User: How does this starting minibinder sit on its target, a DUF3140 domain-containing protein from Streptomycetaceae?

Target: MTDTPDGISVLELDALWEEFHQVVNMTSMELGAWLGALPDGTDTGEGERVLAILHKRRADLTGEDISTMYAVVDQVEADPDGTDPDIRRGELMALGHDPTKTA

Starting design: SRREEIARRTTLVSATVEETLDRERGKARYDMVFYLRYRGRIRRIPVTLIRPARKKPSPKLAARDIRRGLAIALAELINAVIAAQ

A model of the two together, with the target as the first chain:
């Protein structure tokens, strides 16, 4: 049985990896362009970590990458009350998720 | 495929979930048990998930954890069915 970072099983990592790529529905080029268009001083650290993960093989993932993938999947699923839909879309796109692509 | 065929013929009978929080390490451990029926036989499949603990849990997020656990349990059942052939 092959060990993975943070002690999670190969099956858990496989399931998370699949969910992450279903949630991140923007290409690396699209995400990079969106992050580059944001105002100076905007914290784009999480989006940049997503970009890095998109260029990795599953075998090269680190514990930090796993934490990032879980955080992204959760943030996209979360539905914070009171957020302007246009602001929410921009926040999701900064993680690699464009909610309008499913139309 | 053979895996997709097995998946289609498998149904979820029931599931249990127990959560254990490790506040010092910021982790949550979920010990799940899925009871899956395939060809009239019920199989008990335990699944353990270890993920970063959440600050703001919700029913929607819990459902996602369970869906992830179910995907793992189904993969284990399919592997076992294929190996028995």
């Amino acid at each position: 049985m092959t060990d993975t970072p943070d002690g999670i099983s190969v099956l858990e990592l496989d399931a998370l990896w699949e969910e992450f790529h279903q949630v991140v529905n923007m290409t690396s080029m699209e995400l990079g362009a969106w992050l580059g268009a944001l105002p100076d001083g905007t914290d784009t650290g999480e989006g940049e970590r997503v970009l890095a993960i998109l260029h990795k093989r599953r075998a090269d993932l680190t514990g930090e990458d796993i934490s990032t993938m879980y955080a992204v999947v959760d943030q996209v699923e979360a539905d914070p009350d009171g957020t302007d839909p246009d602001i929410r879309r921009g926040e999701l796109m900064a993680l690699g998720h464009d909610p309008t692509k499913t139309a | 495929s053979r895996r997709e065929e097995i998946a289609r013929r498998t149904t979820l009978v029931s599931a249990t979930v127990e959560e254990t929080l490790d506040r010092e390490r910021g982790k949550a451990r979920y010990d799940m048990v899925f009871y899956l029926r395939y060809r009239g036989r019920i199989r008990r499949i335990p699944v353990t998930l270890i993920r970063p603990a959440r600050k703001k849990p919700s029913p929607k997020l819990a459902a996602r954890d369970i869906r992830r656990g179910l995907a793992i349990a189904l993969a284990e059942l399919i592997n076992a069915v294929i190996a028995a052939q």

Model: It lays its third strand and second helix against an acidic, mostly helical surface. Binder R51 and R54 form salt bridges with target D74, binder R64 and R68 with target E19, and binder K27 with target D6. R64 also pairs with target E77. The backbone of binder I50 hydrogen bonds to target E12, while other binder residues rest against target L11 and Y70.

The structures and every shift in binding described here come from computation, with no measurement to confirm them. Each trial is compared with the reference, the best design so far, and ranking higher means better predicted binding.

User: Binder K60, in the second helix, lies against target E77. What does K60R do?

Model: It ranks about level with the reference, so K60 stays. The arginine keeps the contact and adds a salt bridge to E77 and a hydrogen bond to its backbone, but these bring no evident gain.

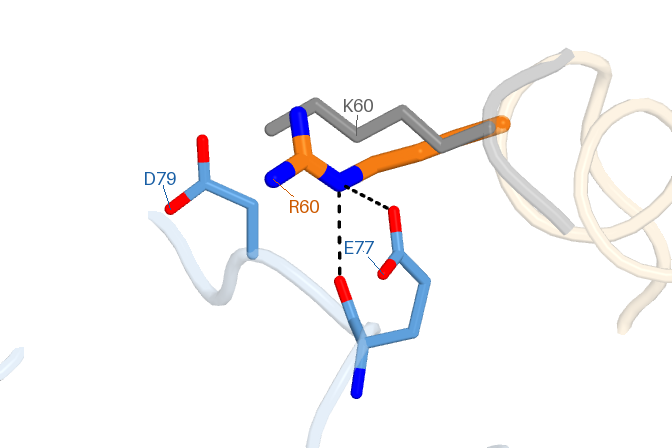
K60R beside target E77 and D79, with the old side chain gray, the new one orange and target residues blue. Dashes in these pictures mark polar contacts in a single prediction; the text goes by what most predictions agree on, which may be fewer bonds.

User: Binder R51, in the third strand, rests on target Y70 and pairs with target D74. How does R51M fare?

Model: It ranks far lower, and the variant has no reliable predicted placement on the target. Methionine is long and flexible but uncharged, so losing the salt bridge is a likely cause.

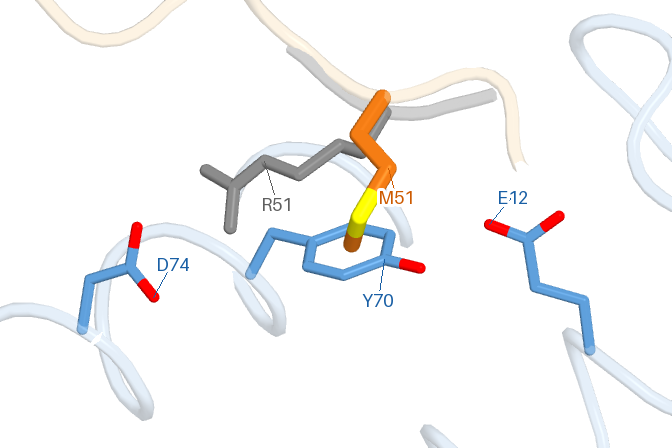
R51M laid onto the reference pose, with target E12, Y70 and D74.

User: Binder R54 reaches from a loop to touch target D74 and form a salt bridge with it. What about R54N?

Model: That variant ranks far lower. Its binding geometry is uncertain, but a short, neutral asparagine probably cannot replace arginine's reach and charge.

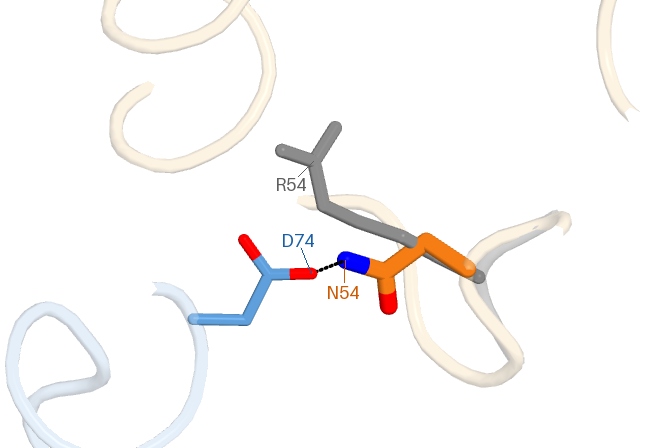
R54N near target D74.

User: And R54V, which puts a small hydrophobic residue in place of that same partner of target D74?

Model: It ranks lower, again without a dependable pose. Both replacements remove the positive charge, which suggests the salt bridge matters. The contacts do not explain why valine costs less than asparagine.

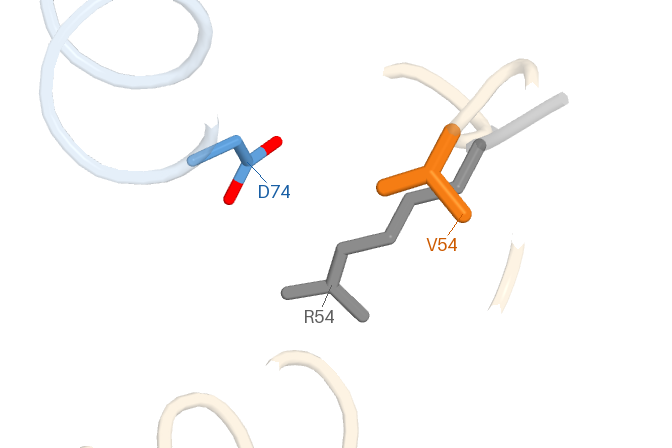
R54V near target D74.

User: Binder R68, in the second helix, touches target E19 and Y70 and forms a salt bridge with E19. What happens with R68W?

Model: The design ranks lower, and how it docks is unclear. Tryptophan could in principle lie against a tyrosine, but it is bulky and cannot offset the charge of E19. Either drawback may contribute.

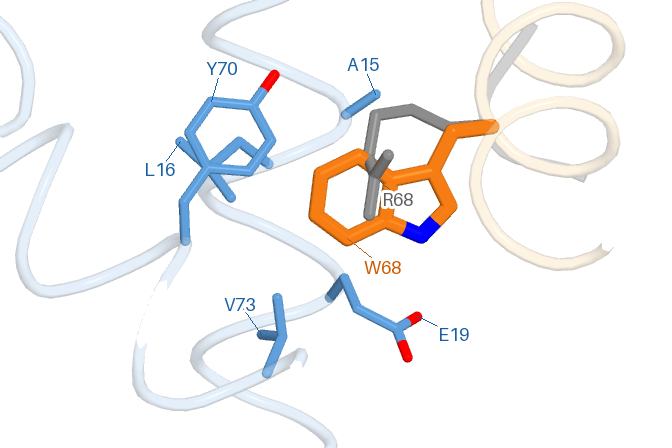
R68W among target A15, L16, E19, Y70 and V73.

User: Further along that helix, binder E76 sits against target L11. How does E76R compare?

Model: It ranks far lower. No trustworthy pose emerges, so its contacts are unknown. Although the target is acidic overall, a positive charge may be poorly suited to this spot beside a leucine.

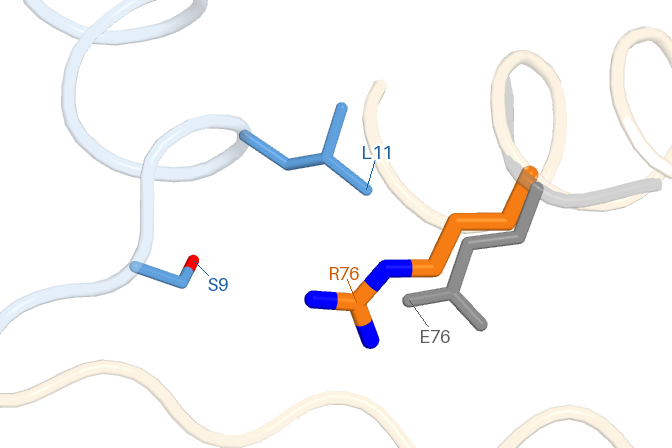
R76 from the E76R edit laid onto the reference pose, with target S9 and L11.

User: What if R51F puts an aromatic ring where the binder's arginine meets target Y70 and D74?

Model: The result ranks far lower, with no settled placement. Whatever phenylalanine might offer Y70, it cannot pair with D74, a shortcoming it shares with methionine and a plausible reason for both outcomes.

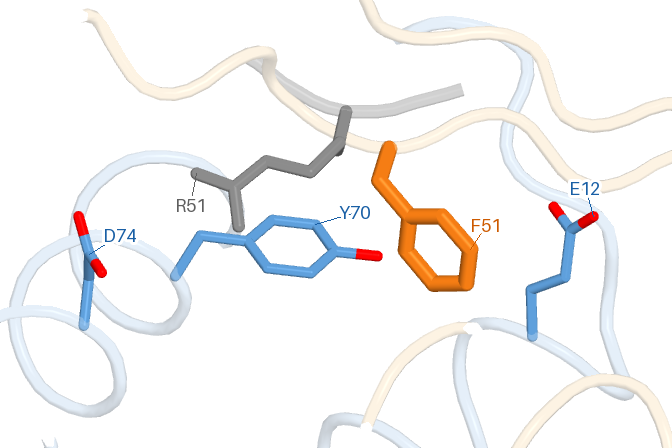
R51F with target E12, Y70 and D74.

User: Binder I72, in the second helix, contacts target L11 and E12. What does I72V do?

Model: It ranks far higher, and I72V is carried forward in the new reference. Valine, one carbon smaller, still meets L11 but no longer touches E12. It may preserve the useful hydrophobic contact while easing crowding at E12, the target residue that hydrogen bonds to the binder's strand.

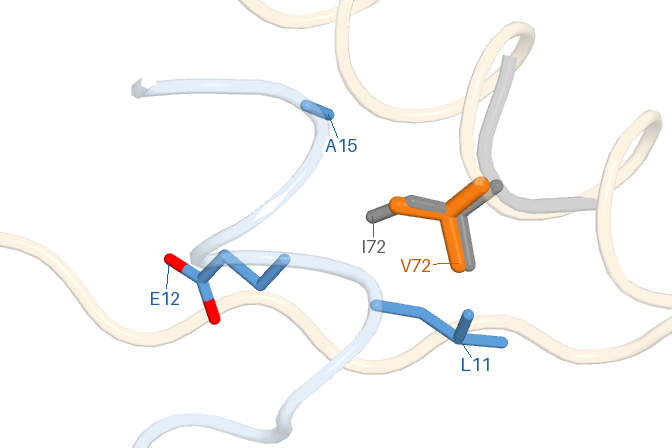
I72V beside target L11, E12 and A15.

User: R51K keeps the positive charge at the binder position facing target Y70 and D74. How does it do?

Model: Lysine ranks far lower than the reference, and its pose is unresolved, so charge alone appears insufficient. Taken with methionine and phenylalanine, this suggests the site needs arginine's flat guanidinium group, which can lie against a ring while donating hydrogen bonds to a carboxylate.

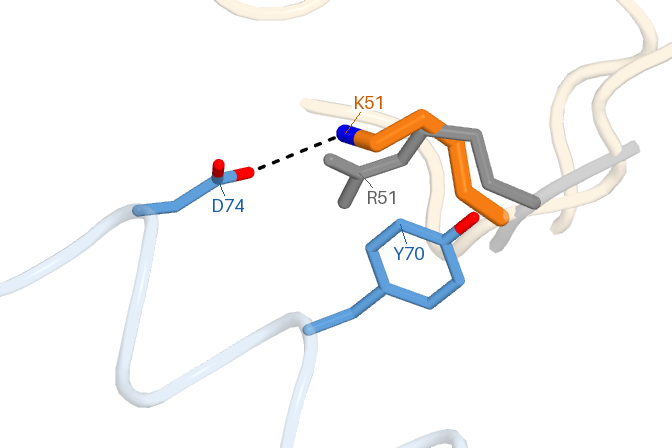
R51K with target Y70 and D74.

User: Next door, binder P52 nestles against target S67 and Y70. What comes of P52Y?

Model: It ranks far lower, and the complex cannot be modelled with confidence. Proline is compact and restricts the backbone, so a large tyrosine could spoil either the fit or the local shape of the strand.

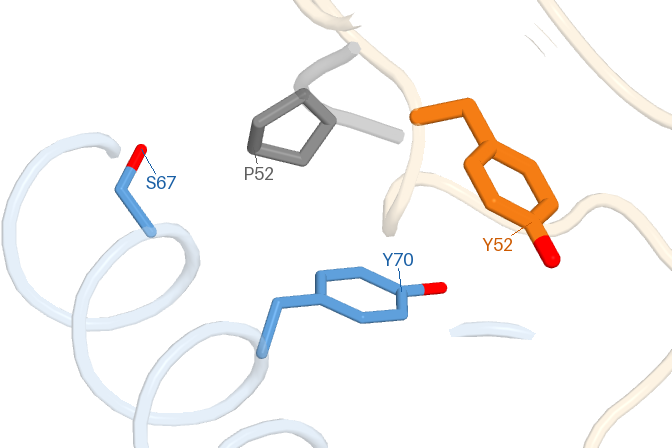
P52Y laid onto the reference pose, with target S67 and Y70.

User: How about E76K, replacing the binder glutamate that lies on target L11?

Model: This ranks far lower. Lysine still touches L11, so a lost contact is not the explanation. As with arginine, the positive charge is a likely culprit, perhaps because the binder's helix already carries so many basic residues.

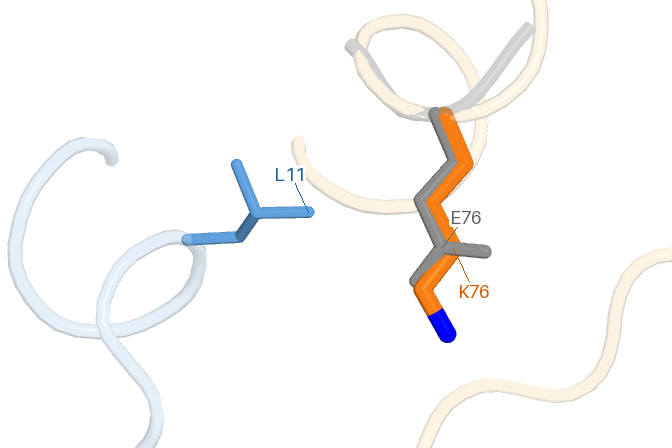
E76K beside target L11.

User: Binder K27, in the second strand, touches D6 in a target loop and forms a salt bridge with it. What does K27G do?

Model: With glycine the design ranks far lower and has no well-defined pose. The edit removes the partner for D6 and may also loosen the strand, since glycine is so flexible. This trial cannot separate those effects.

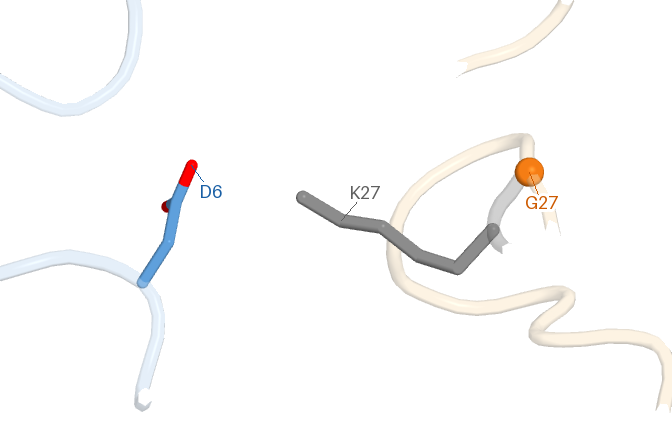
K27G near target D6.

User: E76I gives the binder a branched hydrophobic side chain where glutamate meets target L11. What is the outcome?

Model: It ranks higher, so the reference now carries I72V+E76I. Isoleucine contacts L11, as glutamate and lysine do, but a nonpolar side chain is probably a better match for leucine than any of the charged ones tried. Binder V72 and I76 now form a small hydrophobic patch against it.

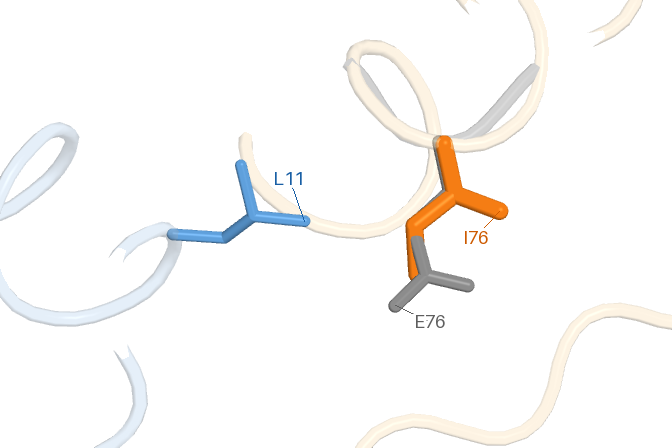
E76I beside target L11.

User: Binder R64, in the second helix, touches target E19, V73 and E77, with salt bridges to both glutamates. What about R64Q?

Model: The ranking is essentially unchanged, and the reference stays. Glutamine touches E77 and hydrogen bonds to the backbone of V73. Meanwhile binder R67 gains a salt bridge to target E77 and binder R68 settles against target E19, so the neighbours may make up for the lost pairings.

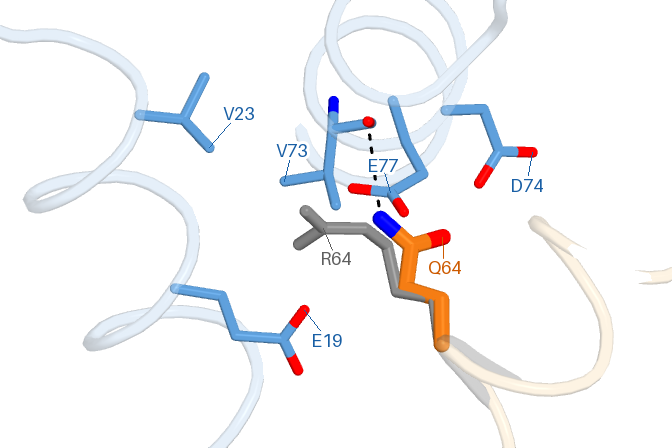
R64Q among target E19, V23, V73, D74 and E77.

User: Binder A75, in the same helix, only grazes target L11. How does A75T fare?

Model: It ranks about the same and is not kept. Threonine also just brushes L11, which suggests this position is too peripheral for a modest change to matter.

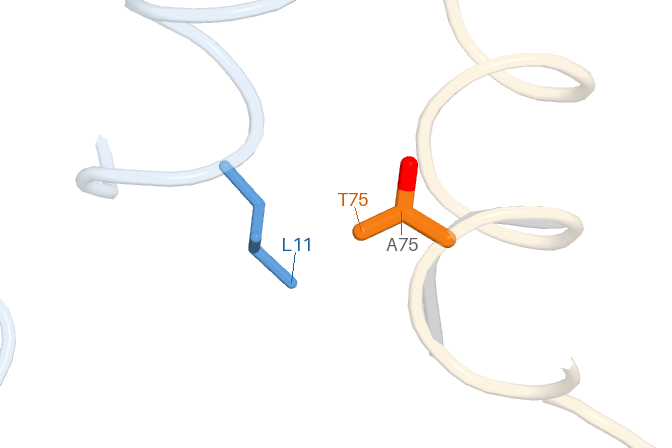
A75T near target L11.

User: R64A cuts the binder arginine that spans target E19, V73 and E77 down to a methyl group. What happens?

Model: The variant ranks higher, making I72V+E76I+R64A the reference. Alanine touches E77, and binder R67 forms a salt bridge with that glutamate. The same bridge appears with R64Q, so it cannot explain the gain alone. Alanine's small size and strong preference for helices may supply the difference.

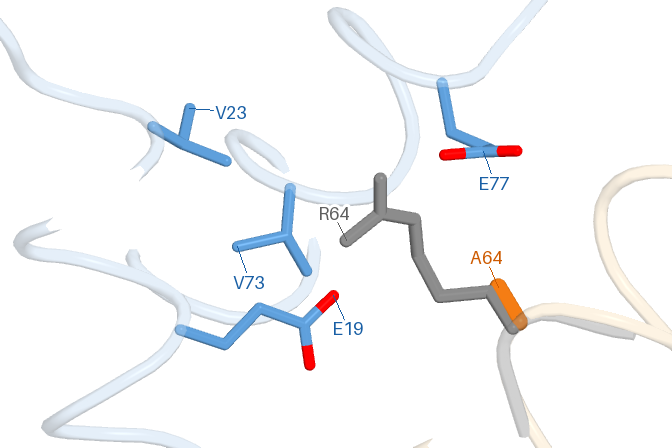
R64A among target E19, V23, V73 and E77.

User: What does P52I do, where the binder's proline meets target S67 and Y70?

Model: It ranks far lower. Isoleucine keeps the contact with S67 but loses Y70. Since tyrosine also fares badly here, proline's particular ring shape or its hold on the backbone seems to matter more than hydrophobic bulk.

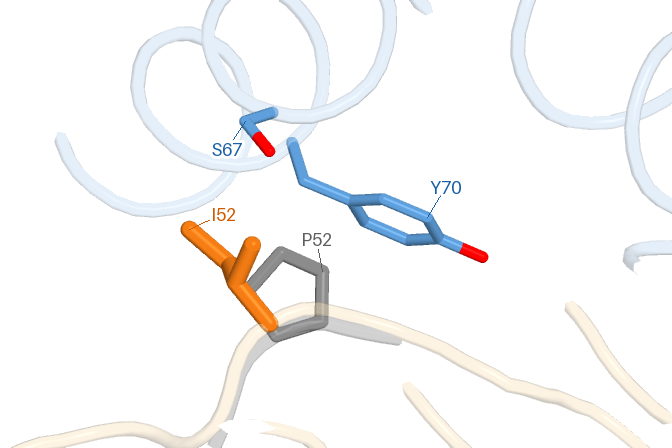
P52I with target S67 and Y70.

User: Binder L61, in the second helix, lies across target D74 and E77. How does L61A compare?

Model: This one ranks lower, so L61 stays. Alanine makes no consistent contact with the target, and binder A64 also loses touch with target E77. Leucine's bulk probably helps seat this part of the helix.

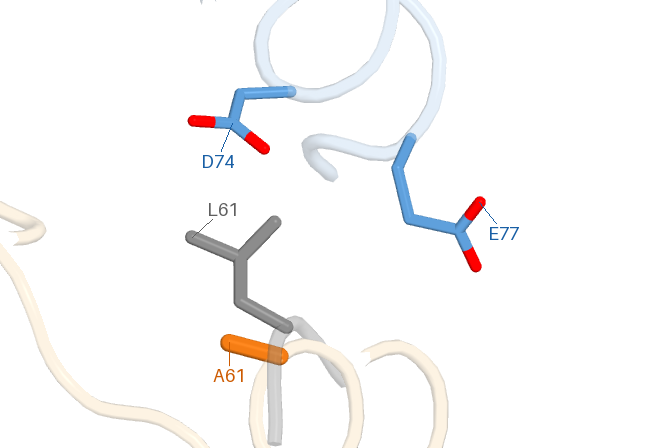
L61A with target D74 and E77.

User: Which design is best overall?

Model: The one carrying I72V+E76I+R64A. It ranks far higher than the start and its interface is predicted with confidence, though whether it really binds is unknown.

Final design: SRREEIARRTTLVSATVEETLDRERGKARYDMVFYLRYRGRIRRIPVTLIRPARKKPSPKLAAADIRRGLAVALAILINAVIAAQ

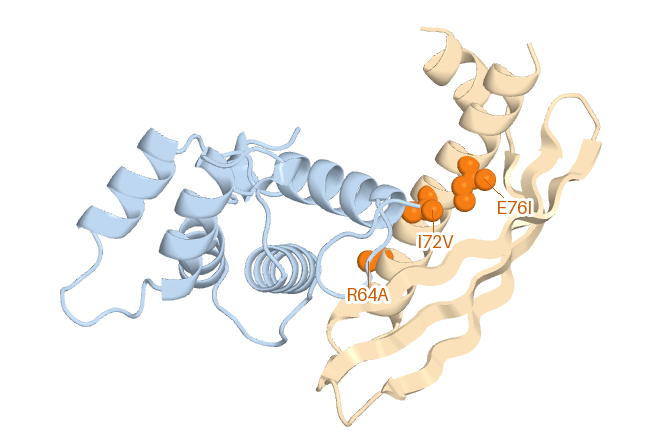
The whole final complex, with the target pale blue, the binder pale orange and the side chains that differ from the start as orange spheres.

User: What does this target want from a binder?

Model: The predictions favor positive charges at particular places on its acidic surface: binder R51 and R54 at target D74, binder K27 at target D6, and binder R68 at target E19. Every replacement tried at those positions ranks lower, and at 51 even lysine is no substitute. They also favor close shape matching, with binder P52 against target S67 and Y70, and binder L61 across target D74 and E77.

Opposite target L11, the preference is for modest, branched hydrophobic side chains, valine at binder position 72 and isoleucine at 76. At binder position 64, alanine is favored over arginine, with binder R67 pairing with target E77 instead, so a modelled salt bridge is not always worth keeping. Binder positions 60 and 75 tolerate the mild edits tried.

The predictions argue against removing the key basic side chains, replacing P52 with a larger residue, trimming L61 to alanine, or placing a positive charge at binder position 76, however acidic the target is as a whole.